# Editing a minibinder against a bacterial polyketide cyclase family protein

The starting design is an 82-residue minibinder with four helices. Its target is a Bacteroidota protein, or one domain of it, from the polyketide cyclase/dehydrase and lipid transport family. All structures and binding effects described here are computed, and none has been measured.

Target sequence: MKPINNSAPVKAEKSIIINSDIDKVWQILTDIDNWSNWNSDISKSKINGEIRKAQTFDWKTGGTKLHSEIHTYNPKNKFGWTGKVLGVYAIHNWNLTETENGTTVLVAESMEGFLAKLFRKSFQKTLENGMTNWLELMKKECEK

Starting design: MTIWERLSEEEKERFRRVMDRLIKKHPRLGRVWRDKMRAMAEDMDPDAREPFLELLEIVEEIVDKYEDEGGEDDEAAEEFLQ

The two are predicted to dock like this:
Amino acid sequence: MKPINNSAPVKAEKSIIINSDIDKVWQILTDIDNWSNWNSDISKSKINGEIRKAQTFDWKTGGTKLHSEIHTYNPKNKFGWTGKVLGVYAIHNWNLTETENGTTVLVAESMEGFLAKLFRKSFQKTLENGMTNWLELMKKECEK
Amino acid sequence: MTIWERLSEEEKERFRRVMDRLIKKHPRLGRVWRDKMRAMAEDMDPDAREPFLELLEIVEEIVDKYEDEGGEDDEAAEEFLQ
């Protein structure tokens, strides 16, 4: 799995426990075309073919269009992608672990490049808030 | 929530200083970057667009300031294009 850049000016890691089995959590996480139906921060999302390593998807989050490429697709375990916009390079990684009462979801992201250095404080705050929101919305969707 | 919201006045001023230095040295790449920002702004939702337009306005002013100057590409300028 491609690791996040631990030397990046902007990076974060957060986790949540979802009271749902790992199969359902994995389905909700990786059904990219359906993200916009349960994540209010995502207004559009479309995978450009069959889900696999090296497949791309296009999406709109926080009002900004993004093009991303999947670097890891390991069913029920690891899912990750990269993206680049206006000189910001991001690595976004998900790890799922089965527990006695559900699923632990770990998300990690790093952002590097010129604007990430320049806007470090604001990008860091936005990243942390965005991760929290993504995890809470995923938990809500999975536990319906 | 957009990454463009909540940029501080300090961050915007730092952006202005850095962009002035880079575009003065590389006016052609400044124009390319401006054009990319214009295209991005057209596809943004209104509340993401507003703070982003503040940054675009800064770049527009600086590009206009150095409009007739030539320059050469280098690694730093090419990193913007990637």
């Amino acid at each position: 799995m491609k690791p996040i850049n631990n030397s990046a000016p902007v990076k974060a890691e957060k986790s949540i426990i979802i009271n749902s089995d790992i199969d359902k959590v994995w389905q909700i996480l990786t059904d990219i075309d359906n993200w916009s139906n349960w994540n209010s921060d995502i207004s559009k999302s479309k995978i450009n073919g069959e889900i696999r390593k090296a497949q791309t998807f296009d999406w709109k989050t926080g009002g900004t269009k993004l093009h991303s490429e999947i670097h890891t697709y390991n069913p029920k375990n690891k899912f990750g992608w990269t993206g680049k916009v206006l000189g910001v390079y991001a690595i976004h990684n998900w790890n799922l672990t089965e527990t006695e009462n559900g699923t632990t979801v770990l998300v990690a992201e790093s952002m590097e490049g010129f604007l990430a250095k320049l806007f470090r404080k604001s990008f860091q705050k936005t990243l942390e808030n965005g991760m929290t929101n993504w995890l809470e919305l995923m938990k809500k969707e999975c536990e319906k | 929530m957009t990454i463009w919201e909540r940029l501080s006045e300090e961050e915007k001023e730092r952006f202005r200083r850095v962009m002035d230095r880079l575009i003065k040295k590389h006016p052609r790449l400044g124009r390319v970057w401006r054009d990319k920002m214009r295209a991005m702004a057209e596809d943004m939702d209104p509340d993401a667009r507003e703070p982003f337009l503040e940054l675009l306005e800064i770049v527009e002013e600086i590009v206009d300031k150095y409009e007739d100057e030539g320059g050469e590409d280098d690694e730093a300028a090419e990193e913007f294009l990637q």

The binder's N-terminal loop and first helix lie against a helical stretch of the target that presents Phe114, Leu115, Leu118, Phe119 and Phe123. Helices 2 and 3 of the binder meet the target's Leu86, while the binder's Asp43 and Asp45 form salt bridges with the target's Lys65 and Lys60, respectively.

Every edit is to the binder. Each candidate is made from, and compared with, the current lead, meaning the best design so far.

## Candidate 1

Problem: What does L7N, in the N-terminal loop, do?

Solution: Predicted binding is much weaker, and the edit is dropped. Leu7 packs against the target's Phe119, which asparagine only grazes. The binder's Leu22 and Ala48 also lose their target contacts. A polar amide is probably a poor cover for this aromatic ring.

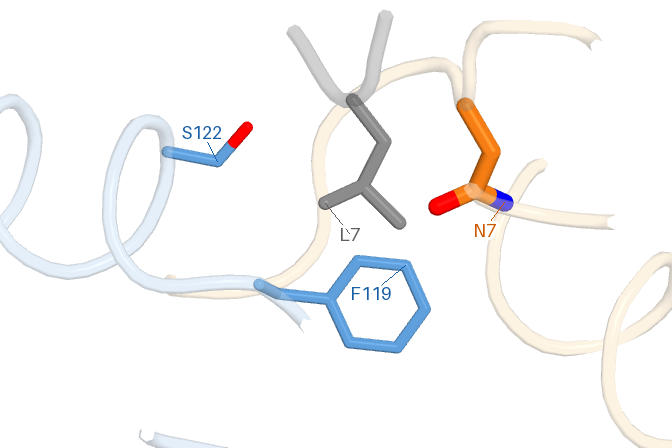
L7N beside the target's Phe119 and Ser122, with the old side chain gray, the new one orange and target residues blue. Only one of the repeated predictions is pictured each time, with dashes for its possible hydrogen bonds; the description keeps to bonds found in a majority of the models.

## Candidate 2

Problem: How does I3L, in the N-terminal loop, fare with L55E in helix 3?

Solution: The pair is predicted to bind far worse and is discarded. The binder adopts a different pose. Position 3 leaves the target's Phe123 and Thr126 for His67 and Lys84. Position 55 leaves the target's Phe119 and hydrogen-bonds to Tyr89 and the Gly87 backbone. Putting a charge into a hydrophobic contact is a plausible cause, though neither edit is isolated.

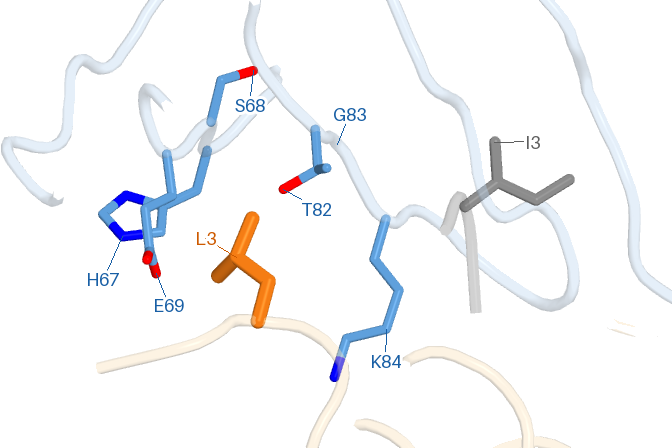
I3L near the target's His67 and Lys84, with the old binder laid onto the new pose.

## Candidate 3

Problem: What follows from M44N, in the loop after helix 2?

Solution: Predicted affinity falls steeply, so methionine stays. The candidate cannot be placed on the target with confidence. Met44 merely brushes the target's Lys60, Gly63 and Thr64, so its contacts do not explain the loss. It may help shape the binder's loop.

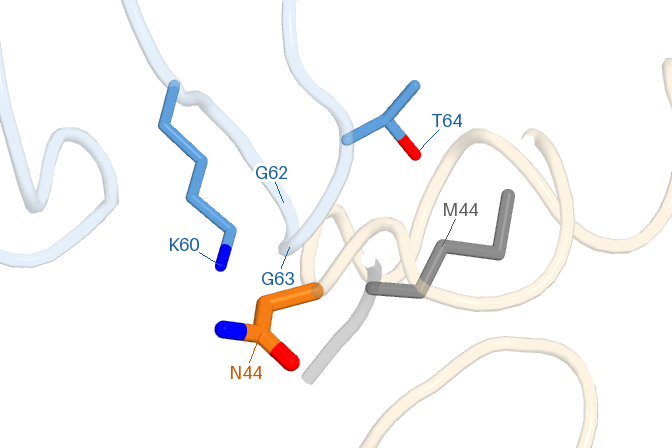
M44N laid onto the earlier design's pose, near the target's Lys60, Gly63 and Thr64.

## Candidate 4

Problem: What happens when I3L is paired with V32K in helix 2?

Solution: Predicted binding is improved, and both edits enter the current lead. Ile3 meets the target's Phe123 and Thr126, whereas Leu3 meets Met111 and Phe123. The binder's Trp4 now reaches Phe123 too. Position 32 has no stable target contact either way. Leucine's branching may suit this hydrophobic patch, but the credit belongs to the pair.

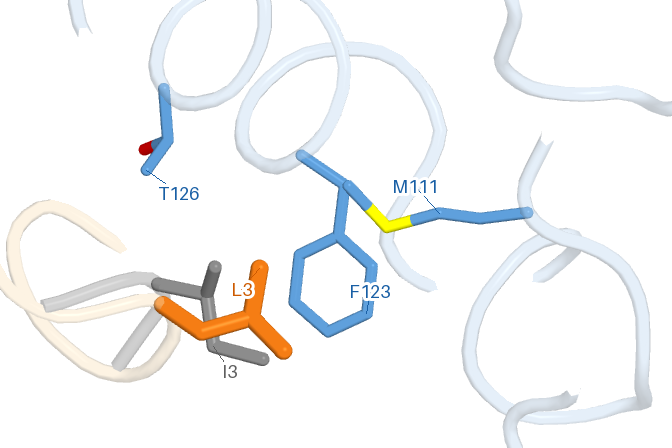
I3L among the target's Met111, Phe123 and Thr126.

## Candidate 5

Problem: Does A48N, in helix 3, make a difference?

Solution: Predicted binding is essentially unchanged, and the current lead stands. Ala48 rests on the target's Gly63, and asparagine extends that contact to Gly62. Meanwhile the binder's Arg14 stops packing on the target's Leu118. The glycine loop seems to have room for a larger residue without rewarding it.

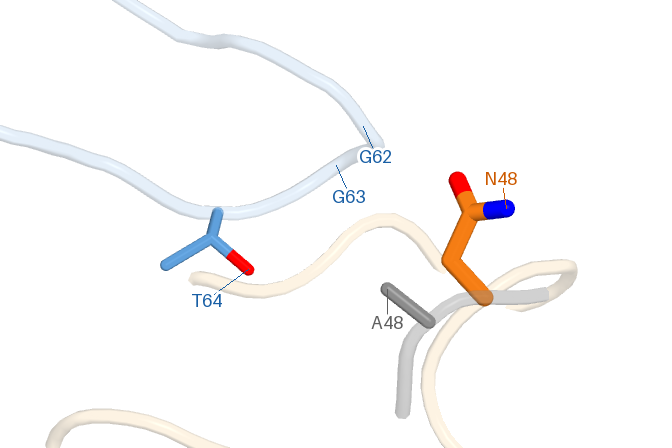
A48N beside the target's Gly62, Gly63 and Thr64.

## Candidate 6

Problem: What do M44L and the helix 3 edit F52I do together?

Solution: They are predicted to be very damaging and are dropped. Leu44 settles against the target's Gly63 and Thr64, but Ile52 loses the contact phenylalanine makes with the target's Leu86. The binder's Glu11 and Asp45 each lose a hydrogen bond to the target's backbone, and its Val18 leaves the target's Phe114. Isoleucine may be too short, or Met44 may again be missed.

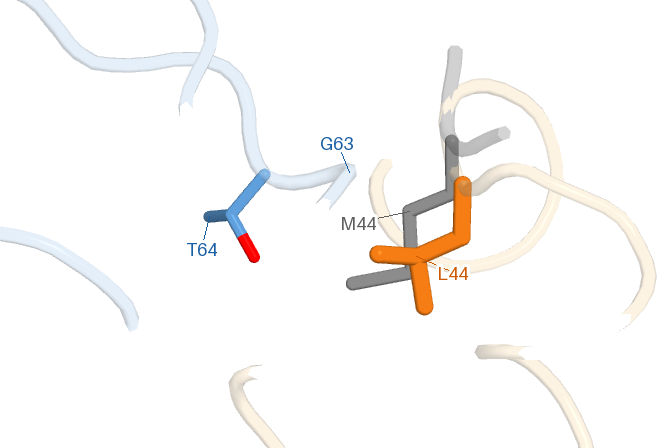
M44L against the target's Gly63 and Thr64.

## Candidate 7

Problem: How do D43Y in helix 2 and L55P in helix 3 fare?

Solution: Predicted binding is reduced, and neither edit is kept. Tyr43 retains the backbone hydrogen bond to the target's Lys60 but no longer packs on Lys65. Pro55 loses the target's Phe119, and the binder's Trp4 loses the target's Thr64 and Leu115. Proline, lacking an amide hydrogen, may disturb helix 3.

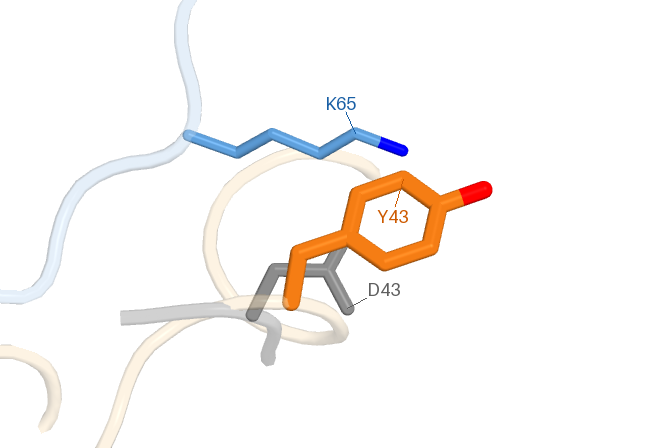
D43Y near the target's Lys65.

## Candidate 8

Problem: What is the effect of R6N, in the N-terminal loop?

Solution: Predicted affinity rises, and Asn6 joins the current lead. Both residues hydrogen-bond to the target's Ser122 through their backbone, so the contacts leave the gain unexplained. Asparagine might favor the loop's bound shape, or removing a positive charge might help near the target's Arg120 and Lys121.

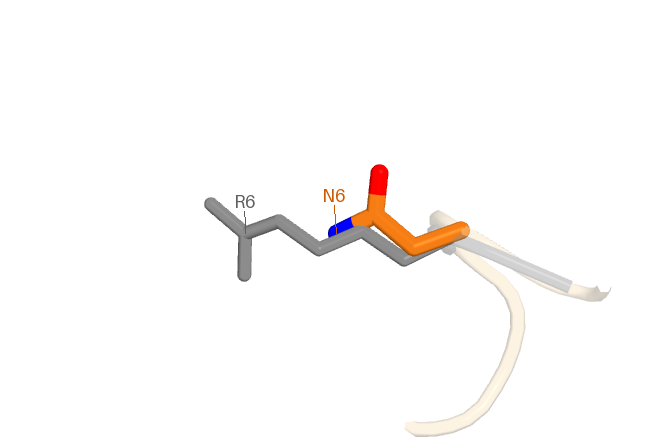
R6N, with no target residue close enough to be drawn.

## Candidate 9

Problem: What comes of T2N, near the N-terminus, with F80V in helix 4?

Solution: This candidate is predicted to bind better and becomes the current lead. Asn2 stays against the target's Gly62 but gives up threonine's hydrogen bond to that backbone. Val80, though smaller than phenylalanine, still touches the target's Phe114. The binder's Asp45 gains a hydrogen bond to the target's Ser43, while its Ala48 leaves the target's Gly63. These exchanges single out neither edit.

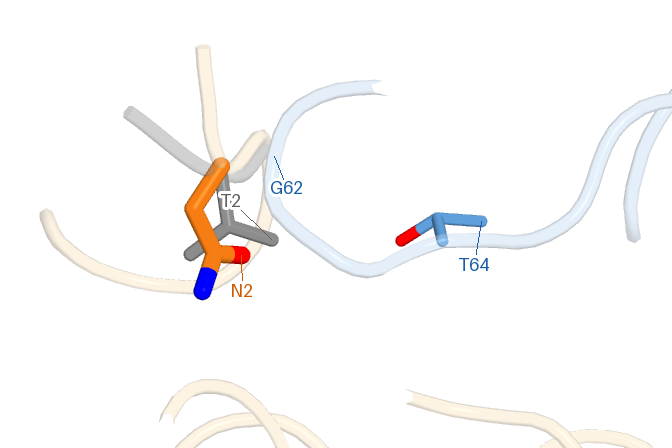
T2N beside the target's Gly62 and Thr64.

## Candidate 10

Problem: What happens when N2K and N6D add opposite charges to the N-terminal loop?

Solution: The pair is predicted to be tolerated, without displacing the current lead. Lys2 still rests on the target's Gly62, and Asp6 keeps the backbone hydrogen bond to the target's Ser122. The binder's Met1 shifts from the target's Gly130 toward Thr61 and Met111. Neither edited position seems to need an uncharged side chain.

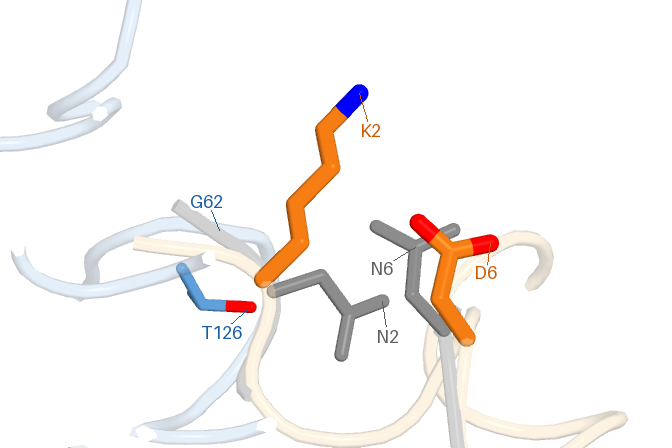
N2K and N6D, with the target's Gly62 and Thr126.

## Candidate 11

Problem: How does L3F fare with D45P, in the loop before helix 3?

Solution: Predicted binding stays about level, and the edits are set aside. Phe3 keeps leucine's contacts with the target's Met111, Phe123 and Thr126 and adds Leu127. Pro45 still touches the target's Gly63 but loses the Lys60 salt bridge and the hydrogen bonds to Ser43 and Gly63. Extra packing may offset the polar losses, or both may matter little.

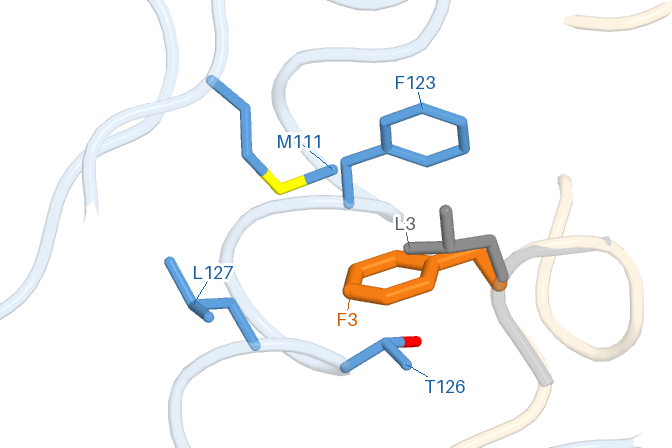
L3F among the target's Met111, Phe123, Thr126 and Leu127.

## Candidate 12

Problem: What results from F15Y in helix 1 together with D43Y?

Solution: Predicted affinity holds steady, so the current lead remains. Tyr15 covers the target's Leu115, Leu118 and Phe119 as phenylalanine does, which suggests room for the hydroxyl. Tyr43 keeps both of aspartate's contacts, with the target's Lys60 and Lys65. That points toward L55P as the likelier problem in candidate 7.

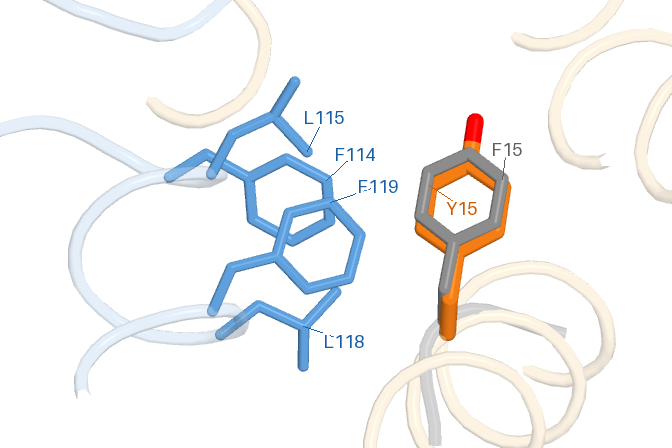
F15Y beside the target's Phe114, Leu115, Leu118 and Phe119.

## Candidate 13

Problem: What does N6D do alongside E11K in helix 1?

Solution: Predicted binding is weaker, and the pair is dropped. Asp6 loses its hold on the target's Ser122. Lys11 keeps contact with the target's Phe119 and Ser122 but loses glutamate's hydrogen bonds to the backbone of Lys121 and Ser122. The binder's Leu7 also leaves Phe119. Since N6D is tolerated in candidate 10, suspicion falls on lysine, which cannot accept hydrogen bonds as a carboxylate does.

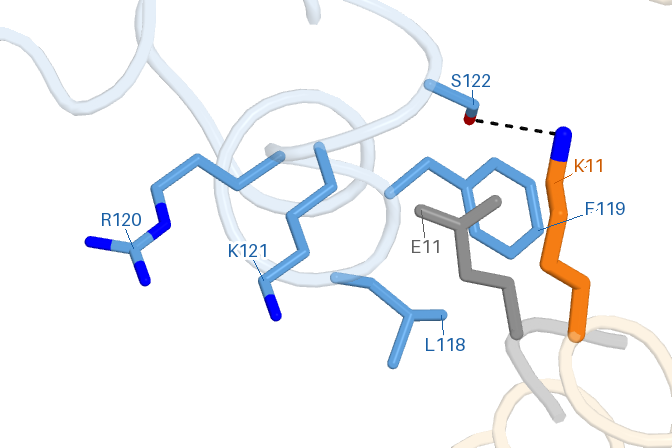
E11K near the target's Phe119, Lys121 and Ser122.

## Candidate 14

Problem: How do L7K and E11F fare together?

Solution: Predicted affinity falls sharply, and both are discarded. No reliable pose emerges. In the current lead, Leu7 covers the target's Phe119 and Phe123, while Glu11 hydrogen-bonds to the target's Lys121 and Ser122. The edits put a charge at the hydrophobic position and a ring at the polar one, and either mismatch could be responsible.

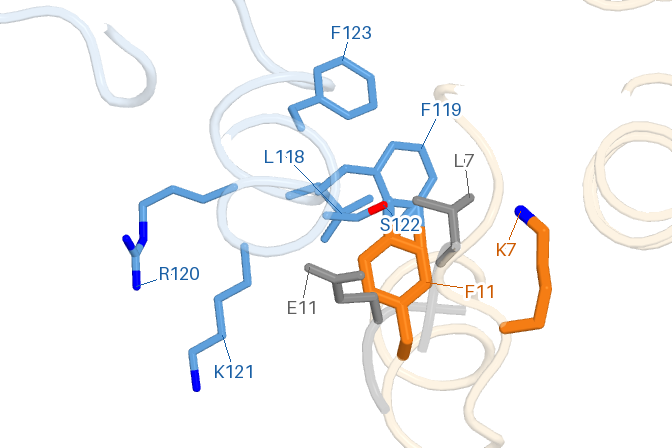
L7K and E11F, with the target's Phe119, Lys121, Ser122 and Phe123.

## Candidate 15

Problem: What follows from L3Y with L22V in helix 1?

Solution: Predicted binding is about the same, and neither is carried forward. Tyr3, like Phe3, adds the target's Leu127 to leucine's contacts. The shorter Val22 no longer reaches the target's Phe114. Position 3 appears to accommodate an aromatic ring, with no clear benefit in either pairing.

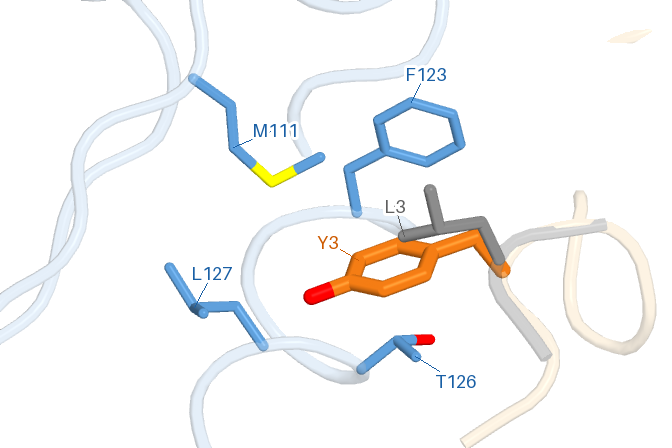
L3Y among the target's Met111, Phe123, Thr126 and Leu127.

## Candidate 16

Problem: What do M1S, at the N-terminus, and D45H do?

Solution: The candidate is predicted to bind worse and is dropped. Ser1 trades methionine's packing on the target's Thr126 and Gly130 for a backbone hydrogen bond to the target's Asp41. His45 loses aspartate's polar contacts and hardly reaches the target's Gly63. The binder's Leu7 leaves the target's Phe123. Candidate 11 loses the same Asp45 bonds without a net cost, so the lost packing may matter more.

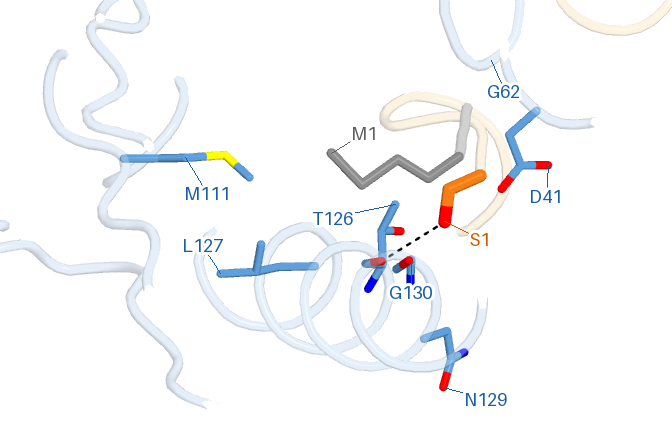
M1S near the target's Asp41, Thr126 and Gly130.

## Candidate 17

Problem: How does F52M fare alone?

Solution: The edit is predicted to be tolerated, but phenylalanine stays. Methionine preserves the contact with the target's Leu86, which isoleucine loses in candidate 6. Hydrophobic reach seems to count for more here than aromatic character.

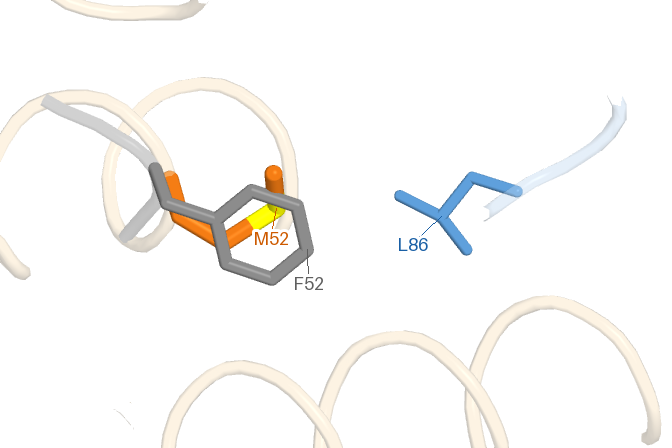
F52M against the target's Leu86.

## Candidate 18

Problem: What is the effect of L22S alone?

Solution: Predicted binding is practically unchanged, and the current lead stands. Serine loses leucine's contact with the target's Phe114, as valine does. That contact appears dispensable, perhaps because the binder's Val18, Met19, Trp33 and Val80 also surround the ring.

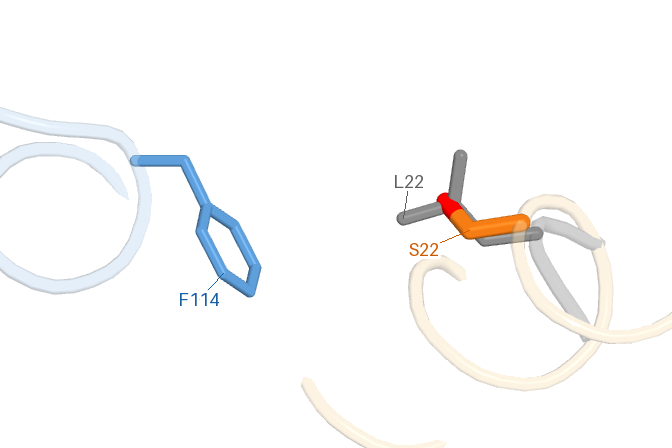
L22S near the target's Phe114.

## Candidate 19

Problem: What happens when L3A is combined with L55F?

Solution: Predicted binding is far weaker, and the pair is discarded. Ala3 keeps only the target's Phe123, losing Met111 and Thr126. Phe55 still packs on the target's Phe119. The binder's Trp4 shifts from the target's Thr64 and Phe123 toward Leu86. Alanine probably underfills its patch, although crowding by Phe55 cannot be excluded.

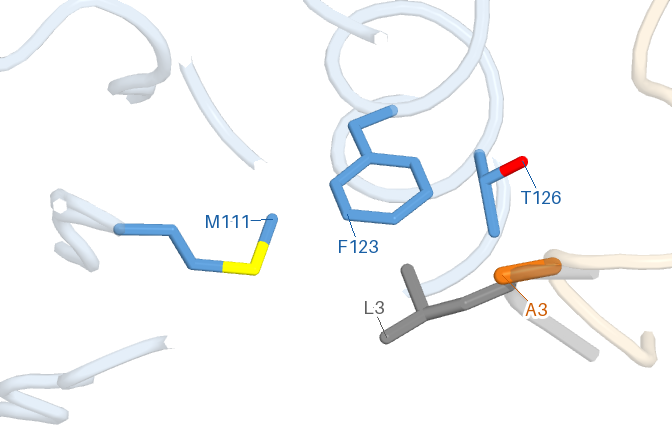
L3A beside the target's Met111, Phe123 and Thr126.

## The best design and what the target favors

Candidate 9 is the best overall, carrying T2N, I3L, R6N, V32K and F80V. It is predicted to bind far better than the start, with a confidently modelled interface.

Final design: MNLWENLSEEEKERFRRVMDRLIKKHPRLGRKWRDKMRAMAEDMDPDAREPFLELLEIVEEIVDKYEDEGGEDDEAAEEVLQ

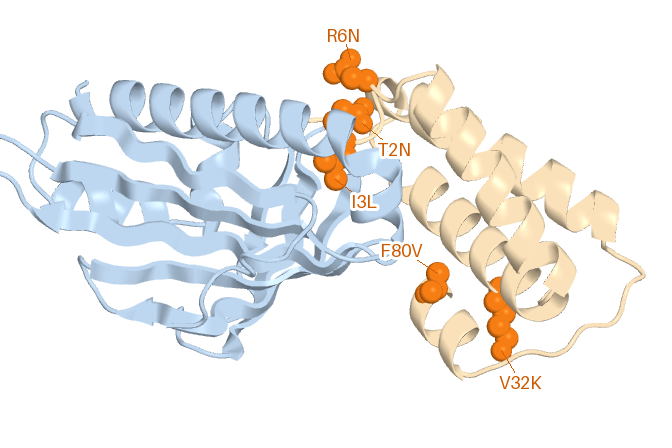
The final complex, with the target pale blue, the binder pale orange and side chains that differ from the start as orange spheres.

The predictions favor hydrophobic cover for the target's Phe119 and Phe123. On the binder, that means leucine at position 7, leucine or an aromatic ring at 3, and phenylalanine or tyrosine at 15. Leu55 is worth keeping, although its replacements all come with other edits. The target's Leu86 suits a long hydrophobic side chain, phenylalanine or methionine, at binder position 52. The binder's Trp4, Trp33, Met37 and Met40 add packing but go untested.

Among the binder's polar residues, the predictions favor Glu11, which hydrogen-bonds to the target's Lys121 and Ser122, and asparagine over arginine at position 6. They also favor keeping Met44, despite its slight contact, and more tentatively Met1. Binder positions 2, 22, 43 and 48 appear permissive.

The predictions argue against a polar or charged residue at binder position 7 and against asparagine at 44. On the evidence of paired edits, they also discourage alanine at 3, replacing the carboxylate at 11, and glutamate or proline at 55.